Our target is a rhodanese-like domain-containing protein from Phaeodactylibacter.

Target sequence: MLPYRALSADLFLVELALTQDAVLLDVRTAKELSDAPPLEGAEHLDYLDDDFDVALDSMDVMRPYFIYDDGGRRALLAVQKMARAGFLQLAYLVGGQAALKREGLMD

Starting nanobody, numbered sequentially rather than by an antibody scheme: EVQLVESGGGVVQPGGSLRLSCAASGSGFSEAILAWYRQAPGKQRELVALIRSDGRTDSADSVKGRFTISRVNAKDTVYLQMNSLRPEDTALYYCYMEVFIGEDAFGYWGQGTLVTVSS

Folding the sequences together gives this model.
């Protein structure tokens, strides 16, 4: 049993909407955010930032987190780090924002 | 193979205290993340408190200052000290243990121990 869930684009959006106190987390770089806006309501934490691990120490591990990037790979790596840091309620978007676009679930 | 056995539940008056225990069998306890969840009738299971392998803890706002999670690695046991109990704390309390083997993670649940807070 994995400590995190890999969600398809439609399930990611549905589960996010139905989860009380959820945090939507964009783990893309600052440059990617300037090139393409984040999903509505997202908080930003750059997975590649040197401070990523330290930033986790200030986050509320008691909340559910839904993590995404552009293609899904960094989101998977981020949830693996978060799981080791004690986050027990984790999901990530398989295929990232690109999957949302392909399936017509975002512009 | 990990097995978890909870104990310490019971019936208590509001304002009372209980201490839940969860004894683990198998390996990996000292490196594990331990947590207590609870589920009240008709509600979703919720995370109550957790303790990391380095001893750092976190708890839900609804129980902060009243519940304390602790662990004794030599006994393979995690505890939940519950003080100033309220009727809304009535629930089935579950022990949860998460171990990492390499990059893989494995979660284990106990069967639960019932806590009833009634006047």
């Amino acid at each position: 049993m994995l400590p995190y869930r890999a969600l398809s684009a439609d399930l990611f959006l549905v589960e996010l909407a139905l989860t009380q106190d959820a945090v939507l987390l964009d783990v893309r770089t600052a440059k990617e955010l300037s090139d393409a806006p984040p999903l509505e309501g997202a908080e930003h934490l750059d997975y590649l930032d040197d401070d990523f691990d330290v930033a986790l120490d200030s986050m509320d591990v008691m909340r559910p987190y839904f993590i995404y990037d552009d293609g899904g790979r960094r989101a998977l790596l981020a949830v693996q780090k978060m799981a080791r840091a004690g986050f027990l309620q984790l999901a990530y978007l398989v295929g990232g924002q690109a999957a949302l676009k392909r399936e017509g679930l975002m512009d | 193979e990990v097995q978890l056995v909870e104990s310490g539940g019971g019936v208590v008056q509001p304002g009372g205290s209980l201490r839940l225990s969860c004894a683990a069998s198998g390996s990996g306890f000292s490196e594990a993340i331990l947590a207590w969840y609870r589920q009240a009738p008709g509600k979703q299971r919720e995370l109550v408190a957790l303790i990391r392998s380095d001893g750092r803890t976190d708890s839900a706002d609804s129980v902060k200052g009243r519940f304390t999670i602790s662990r004794v690695n030599a006994k393979d046991t995690v505890y939940l000290q519950m003080n100033s109990l309220r009727p809304e704390d009535t629930a089935l309390y579950y022990c949860y243990m998460e171990v990492f083997i390499g990059e893989d993670a494995f979660g284990y649940w106990g069967q639960g121990t019932l806590v009833t807070v009634s006047s």

Every structure and binding effect here is predicted from computer models, and none is measured.

## Trial 1: A35L

We begin in the binder's CDR1, where A35 just grazes the target's L88. The binding outlook for A35L is likely strongly negative, so the starting design remains our incumbent. The variant finds no reliable pose, perhaps because there is too little room for leucine here.

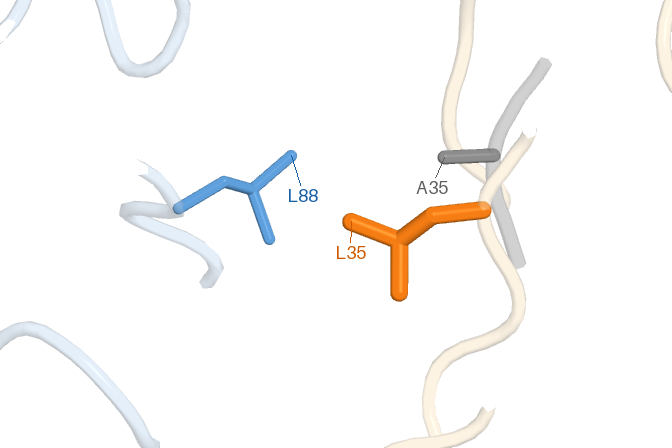
A35L beside the target's L88, with the old side chain gray, the new one orange and target residues blue. Only one of the repeated predictions is pictured each time, with dashes for its possible hydrogen bonds; the text goes by what most predictions agree on, which may be fewer bonds.

## Trial 2: I33Y

Nearby, the binder's I33 brushes the target's A83, R84, G86 and L88. After I33Y, the predicted interface is far less stable, and we drop the swap. No convincing pose emerges. This spot may suit a compact, branched side chain better than a ring.

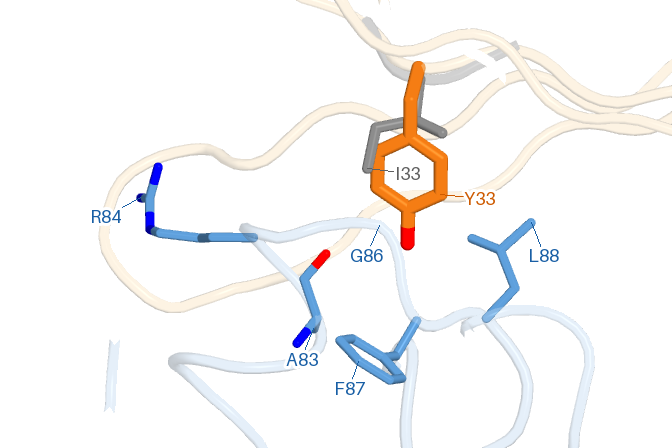
I33Y overlaid on the incumbent's pose, near target residues A83, R84, G86, F87 and L88.

## Trial 3: S59I/G102K/A105S

In CDR2, S59 skims the target's M62. In CDR3, the backbone of G102 hydrogen-bonds to the target's R84, and A105 rests against its P3. Should the binder carry S59I/G102K/A105S, its affinity is expected to fall, so the incumbent stays. The pose becomes uncertain. Lysine near arginine could be repulsive, and serine is more polar than alanine, but we cannot separate the swaps.

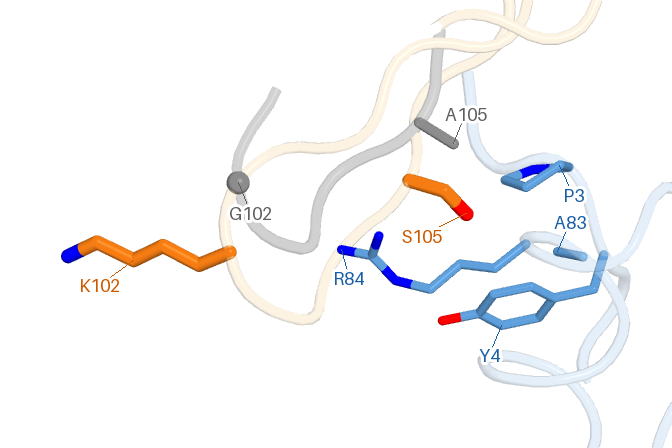
A105S and G102K with the target's P3, Y4, A83 and R84.

## Trial 4: D58N/E103D/G107A

D58, in CDR2, lies against the target's V61 and M62. In CDR3, E103 and G107 make only glancing contact with the target's R84 and M1, respectively. D58N/E103D/G107A yields a predicted tighter binder, which becomes the incumbent.

N58 and D103 keep their predecessors' contacts, while A107 meets the target's P3 and forms a backbone-to-backbone hydrogen bond with its M1. Securing the target's N-terminus may help, as may removing a charge beside nonpolar residues, though the credit belongs to the set.

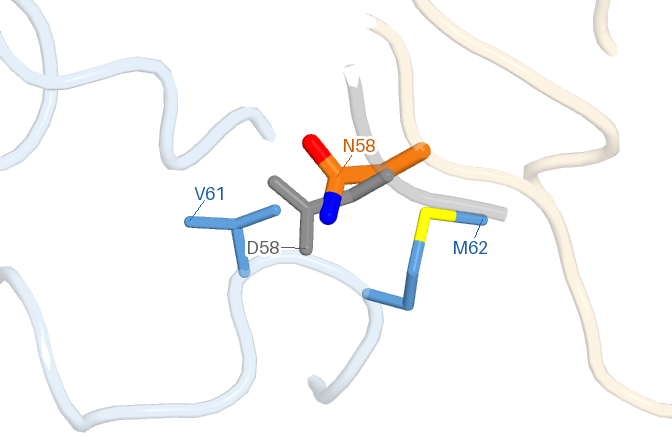
D58N beside the target's V61 and M62.

## Trial 5: R56K

The CDR2 residue R56 forms a salt bridge with the target's D57 in the starting model, but has no lasting contact in the incumbent. The binding outlook for R56K is likely neutral, and we keep arginine. Lysine finds no steady partner either and preserves the charge, so presumably little changes.

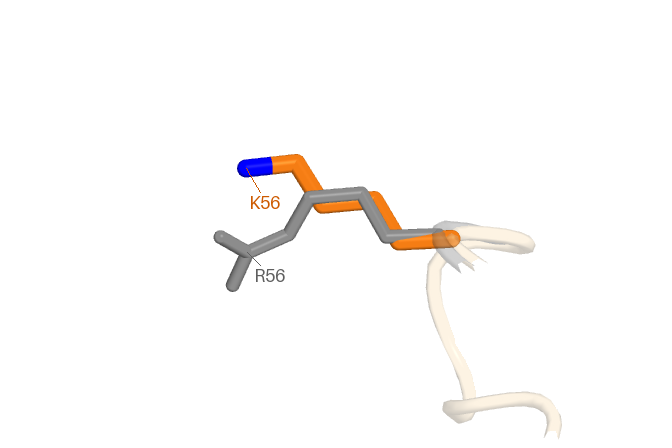
R56K, with no target residue close enough to draw.

## Trial 6: I101L

I101 sits in CDR3 without a consistent hold on the target. The modelled interface after I101L is about as stable as before, and the incumbent stands. Leucine also stays clear of the target, which probably explains the indifference.

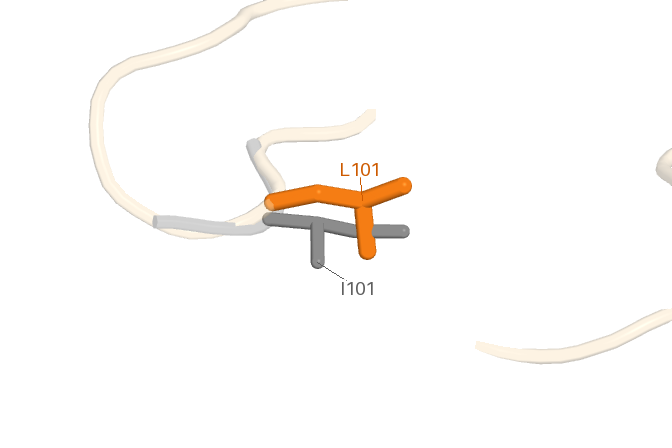
I101L, with no target residue within drawing range.

## Trial 7: E98I

Now consider E98, in CDR3, which leans on the target's P3. Should the binder carry E98I, its predicted affinity rises sharply, and we have a new incumbent. Isoleucine keeps the P3 contact and also reaches the target's L88. Neither proline nor leucine can compensate a buried charge, so the gain likely comes from replacing a carboxylate with hydrocarbon.

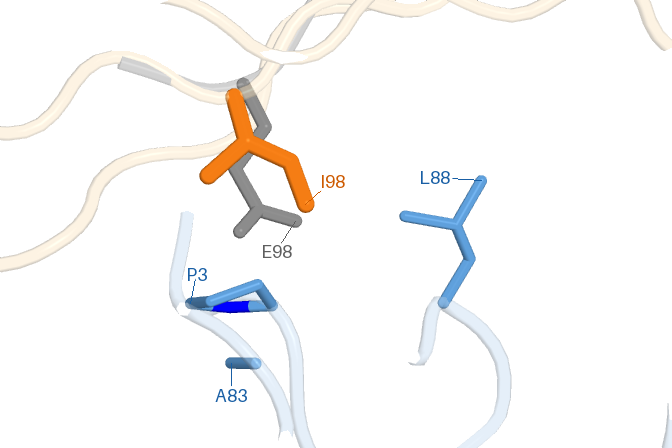
E98I among the target's P3, A83 and L88.

## Trial 8: I33E/A105Y/F106D

We return to I33, at the edge of the target's A83, R84, G86 and L88. In CDR3, A105 sits against the target's P3, and F106 lightly touches its M1 and P3. I33E/A105Y/F106D yields a much looser binder in the prediction, and we discard it. There is no dependable pose to inspect. Acids near nonpolar surface and a bulky ring at position 105 are all possible causes.

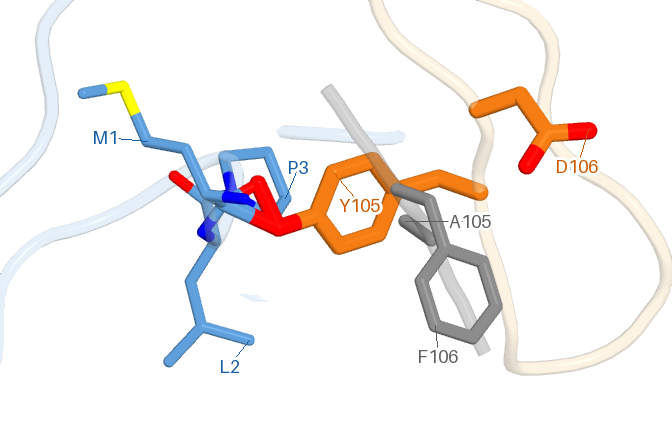
A105Y and F106D near the target's M1, L2 and P3.

## Trial 9: R52V/G102Q/D103N

R52, in CDR2, hydrogen-bonds to the backbone of the target's A85. G102 bonds through its own backbone to the target's R84, which D103 grazes. The binding outlook for R52V/G102Q/D103N is likely negative, so the incumbent holds.

Q102 and N103 preserve the old contacts, but V52 merely brushes the target's A85 and G86. Elsewhere, the binder's Y96 gains a hydrogen bond to the target's M1 backbone, while A107 loses its own, and I98 and A105 slip off the target's L88 and P3, respectively. Losing arginine's bond may matter, but this trial does not isolate it.

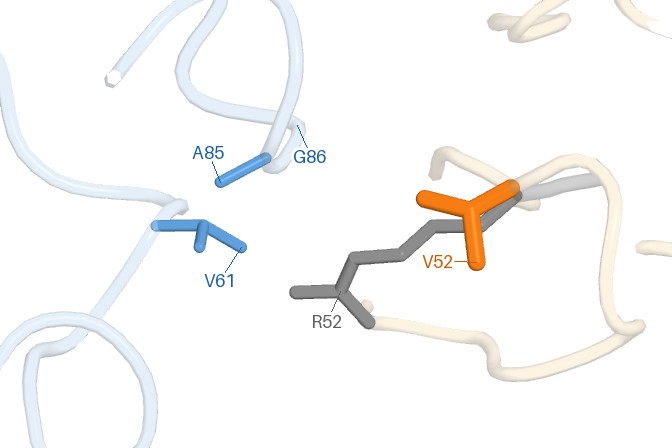
R52V with the target's V61, A85 and G86.

## Trial 10: I33M/I98R/A107E

Alongside I33, with its light contacts, we change I98, which lies against the target's P3 and L88, and A107, which holds its M1 and P3. After I33M/I98R/A107E, the computed interface is much less stable, and none of these swaps is kept.

M33 settles against the target's G86 and L88, and R98 hydrogen-bonds to the backbone of its A83 and F87. The binder's R56 and D103 even gain salt bridges to the target's D57 and R84, respectively. But E107 hardly reaches M1, and the binder's L47 and L50 lose the target's Q89 and L88, respectively. The new polar contacts apparently cannot repay the lost packing and backbone pairing.

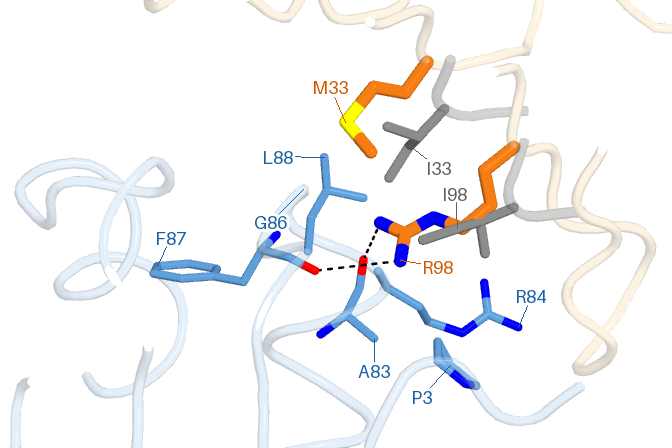
I98R and I33M with the target's P3, A83, R84, G86, F87 and L88.

## Trial 11: D104Y

D104, in CDR3, only skirts the target's R84. Should the binder carry D104Y, its affinity is expected to hold roughly steady, so we keep aspartate. Tyrosine is just as peripheral. The binder's Y96, I98, A105 and A107 shift their contacts as in trial 9, so that rearrangement need not be costly in itself.

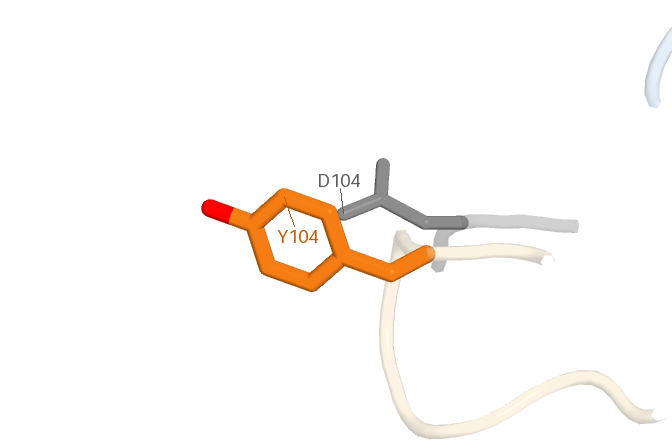
D104Y, with no target residue near enough to show.

## Trial 12: R52S

Here we change only R52, the partner of the target's A85 backbone. R52S yields a predicted looser binder, and arginine stays. Serine makes no sustained contact. Like valine earlier, it is short, which suggests that this position needs a hydrogen-bond donor with reach.

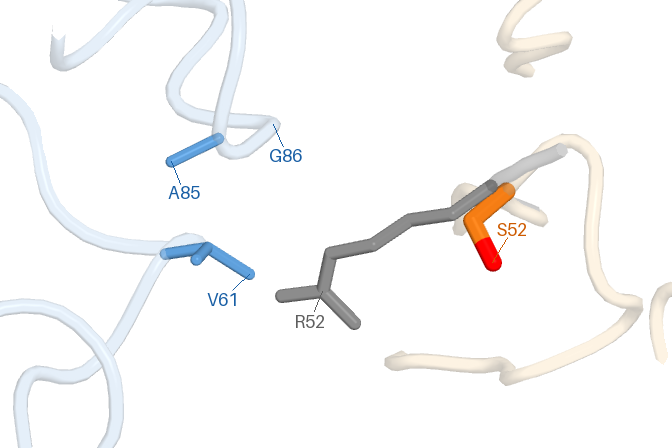
R52S near the target's V61, A85 and G86.

## Trial 13: I98V

Back in CDR3, I98 touches the target's P3 and L88. The binding outlook for I98V is likely positive, and this variant takes over as incumbent. Valine retains P3 but gives up L88, so the contacts alone do not explain the gain. Perhaps a smaller nonpolar side chain fits with less strain.

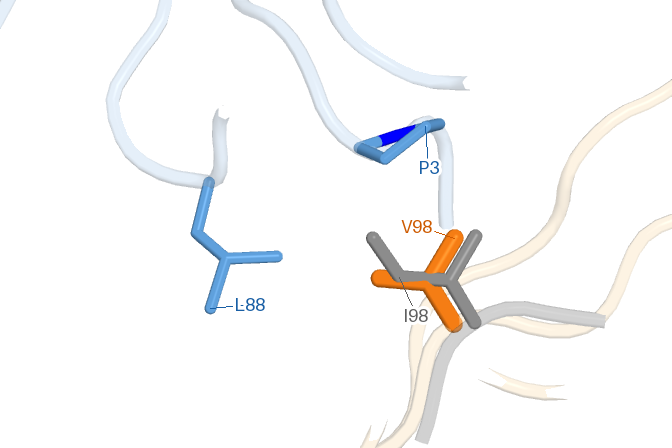
I98V with the target's P3 and L88.

## Trial 14: Y96R

Y96, at the base of CDR3, rests on the target's L88. The interface after Y96R is predicted to be less stable, so we keep tyrosine. R96 and the binder's Y37 now hydrogen-bond to the L88 backbone. Those bonds seem a poor exchange for tyrosine's fit, particularly with a charge introduced beside leucine.

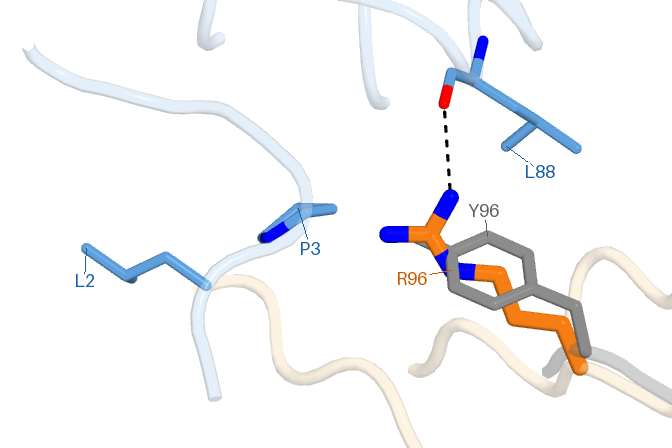
Y96R with the target's L2, P3 and L88.

## Trial 15: Y96F

What if Y96, lying on the target's L88, loses only its hydroxyl? Should the binder carry Y96F, its modelled affinity falls, and the incumbent is unchanged. Phenylalanine still meets L88, so the contacts offer no explanation. The hydroxyl may have a role that we cannot see here.

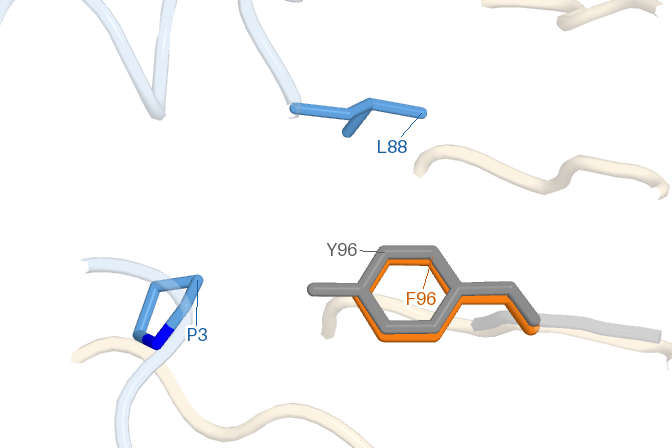
Y96F beside the target's P3 and L88.

## Trial 16: Y96F/F100N/D103G

Within CDR3, Y96 contacts the target's L88, F100 covers its A83 and R84, and D103 brushes R84. Y96F/F100N/D103G yields a far looser predicted binder, which we set aside. No trustworthy pose appears. The drop exceeds that of Y96F alone, so losing the ring at 100, loosening the loop with glycine, or both probably add to the cost.

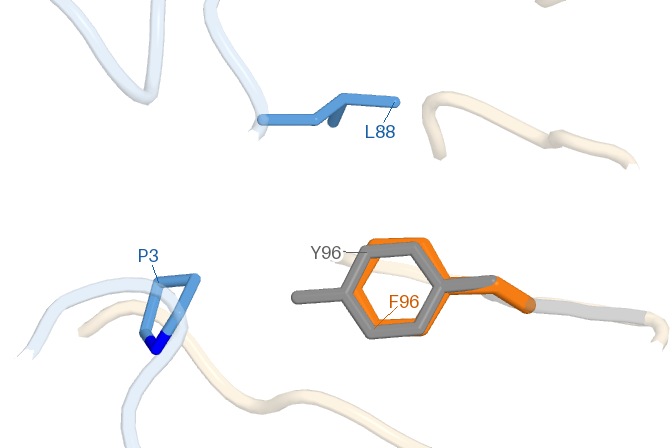
Y96F overlaid on the incumbent's pose, with the target's P3 and L88.

## Trial 17: L50W

L50, in CDR2, nestles against the target's V61, M62 and L88. The binding outlook for L50W is likely strongly negative, and leucine stays. Tryptophan keeps V61 and L88, and adds packing and a hydrogen bond to the backbone at the target's G86, but loses M62. Its large ring probably fits this nonpolar patch less snugly.

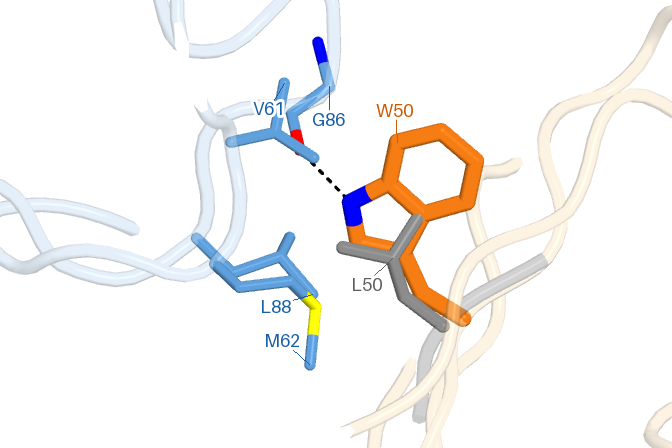
L50W among the target's V61, M62, G86 and L88.

## What this target wants

The best design comes from trial 13 and carries D58N/E98V/E103D/G107A. It is predicted to bind far better than the start, with a confidently modelled interface.

Final sequence: EVQLVESGGGVVQPGGSLRLSCAASGSGFSEAILAWYRQAPGKQRELVALIRSDGRTNSADSVKGRFTISRVNAKDTVYLQMNSLRPEDTALYYCYMVVFIGDDAFAYWGQGTLVTVSS

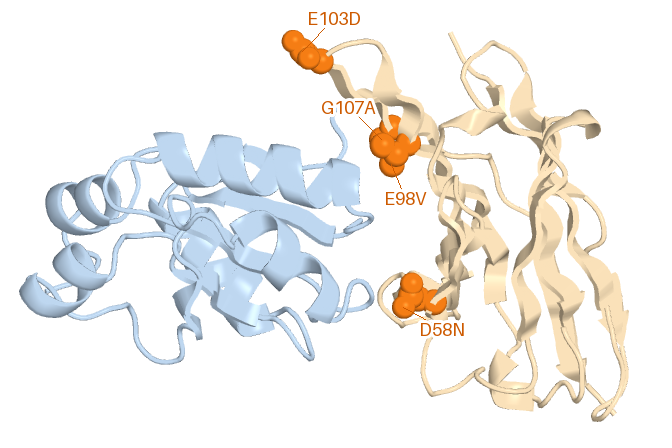
The final complex, with the target pale blue, the binder pale orange and side chains that differ from the start as orange spheres.

The predictions favor close nonpolar packing around the target's L88, supplied by the binder's I33, framework L47, L50 and Y96, with tyrosine preferred over phenylalanine or arginine at 96. L47, L50 and N58 also cover the target's V61/M62 loop.

At the target's P3, they favor small nonpolar side chains. Valine at binder position 98 is the best-supported choice, while A105 and A107, whose backbone pairs with the target's M1, are tested only in combinations. Along the target's A83 to A85, they favor keeping the long donor R52, and the best design also retains the ring of F100 and the backbone bond from G102.

Binder positions 56, 101 and 104 tolerate the swaps tried. The predictions argue against extra bulk at 33, 35 and 50, short side chains at 52, and charge at 96 or 98, even when it brings new hydrogen bonds.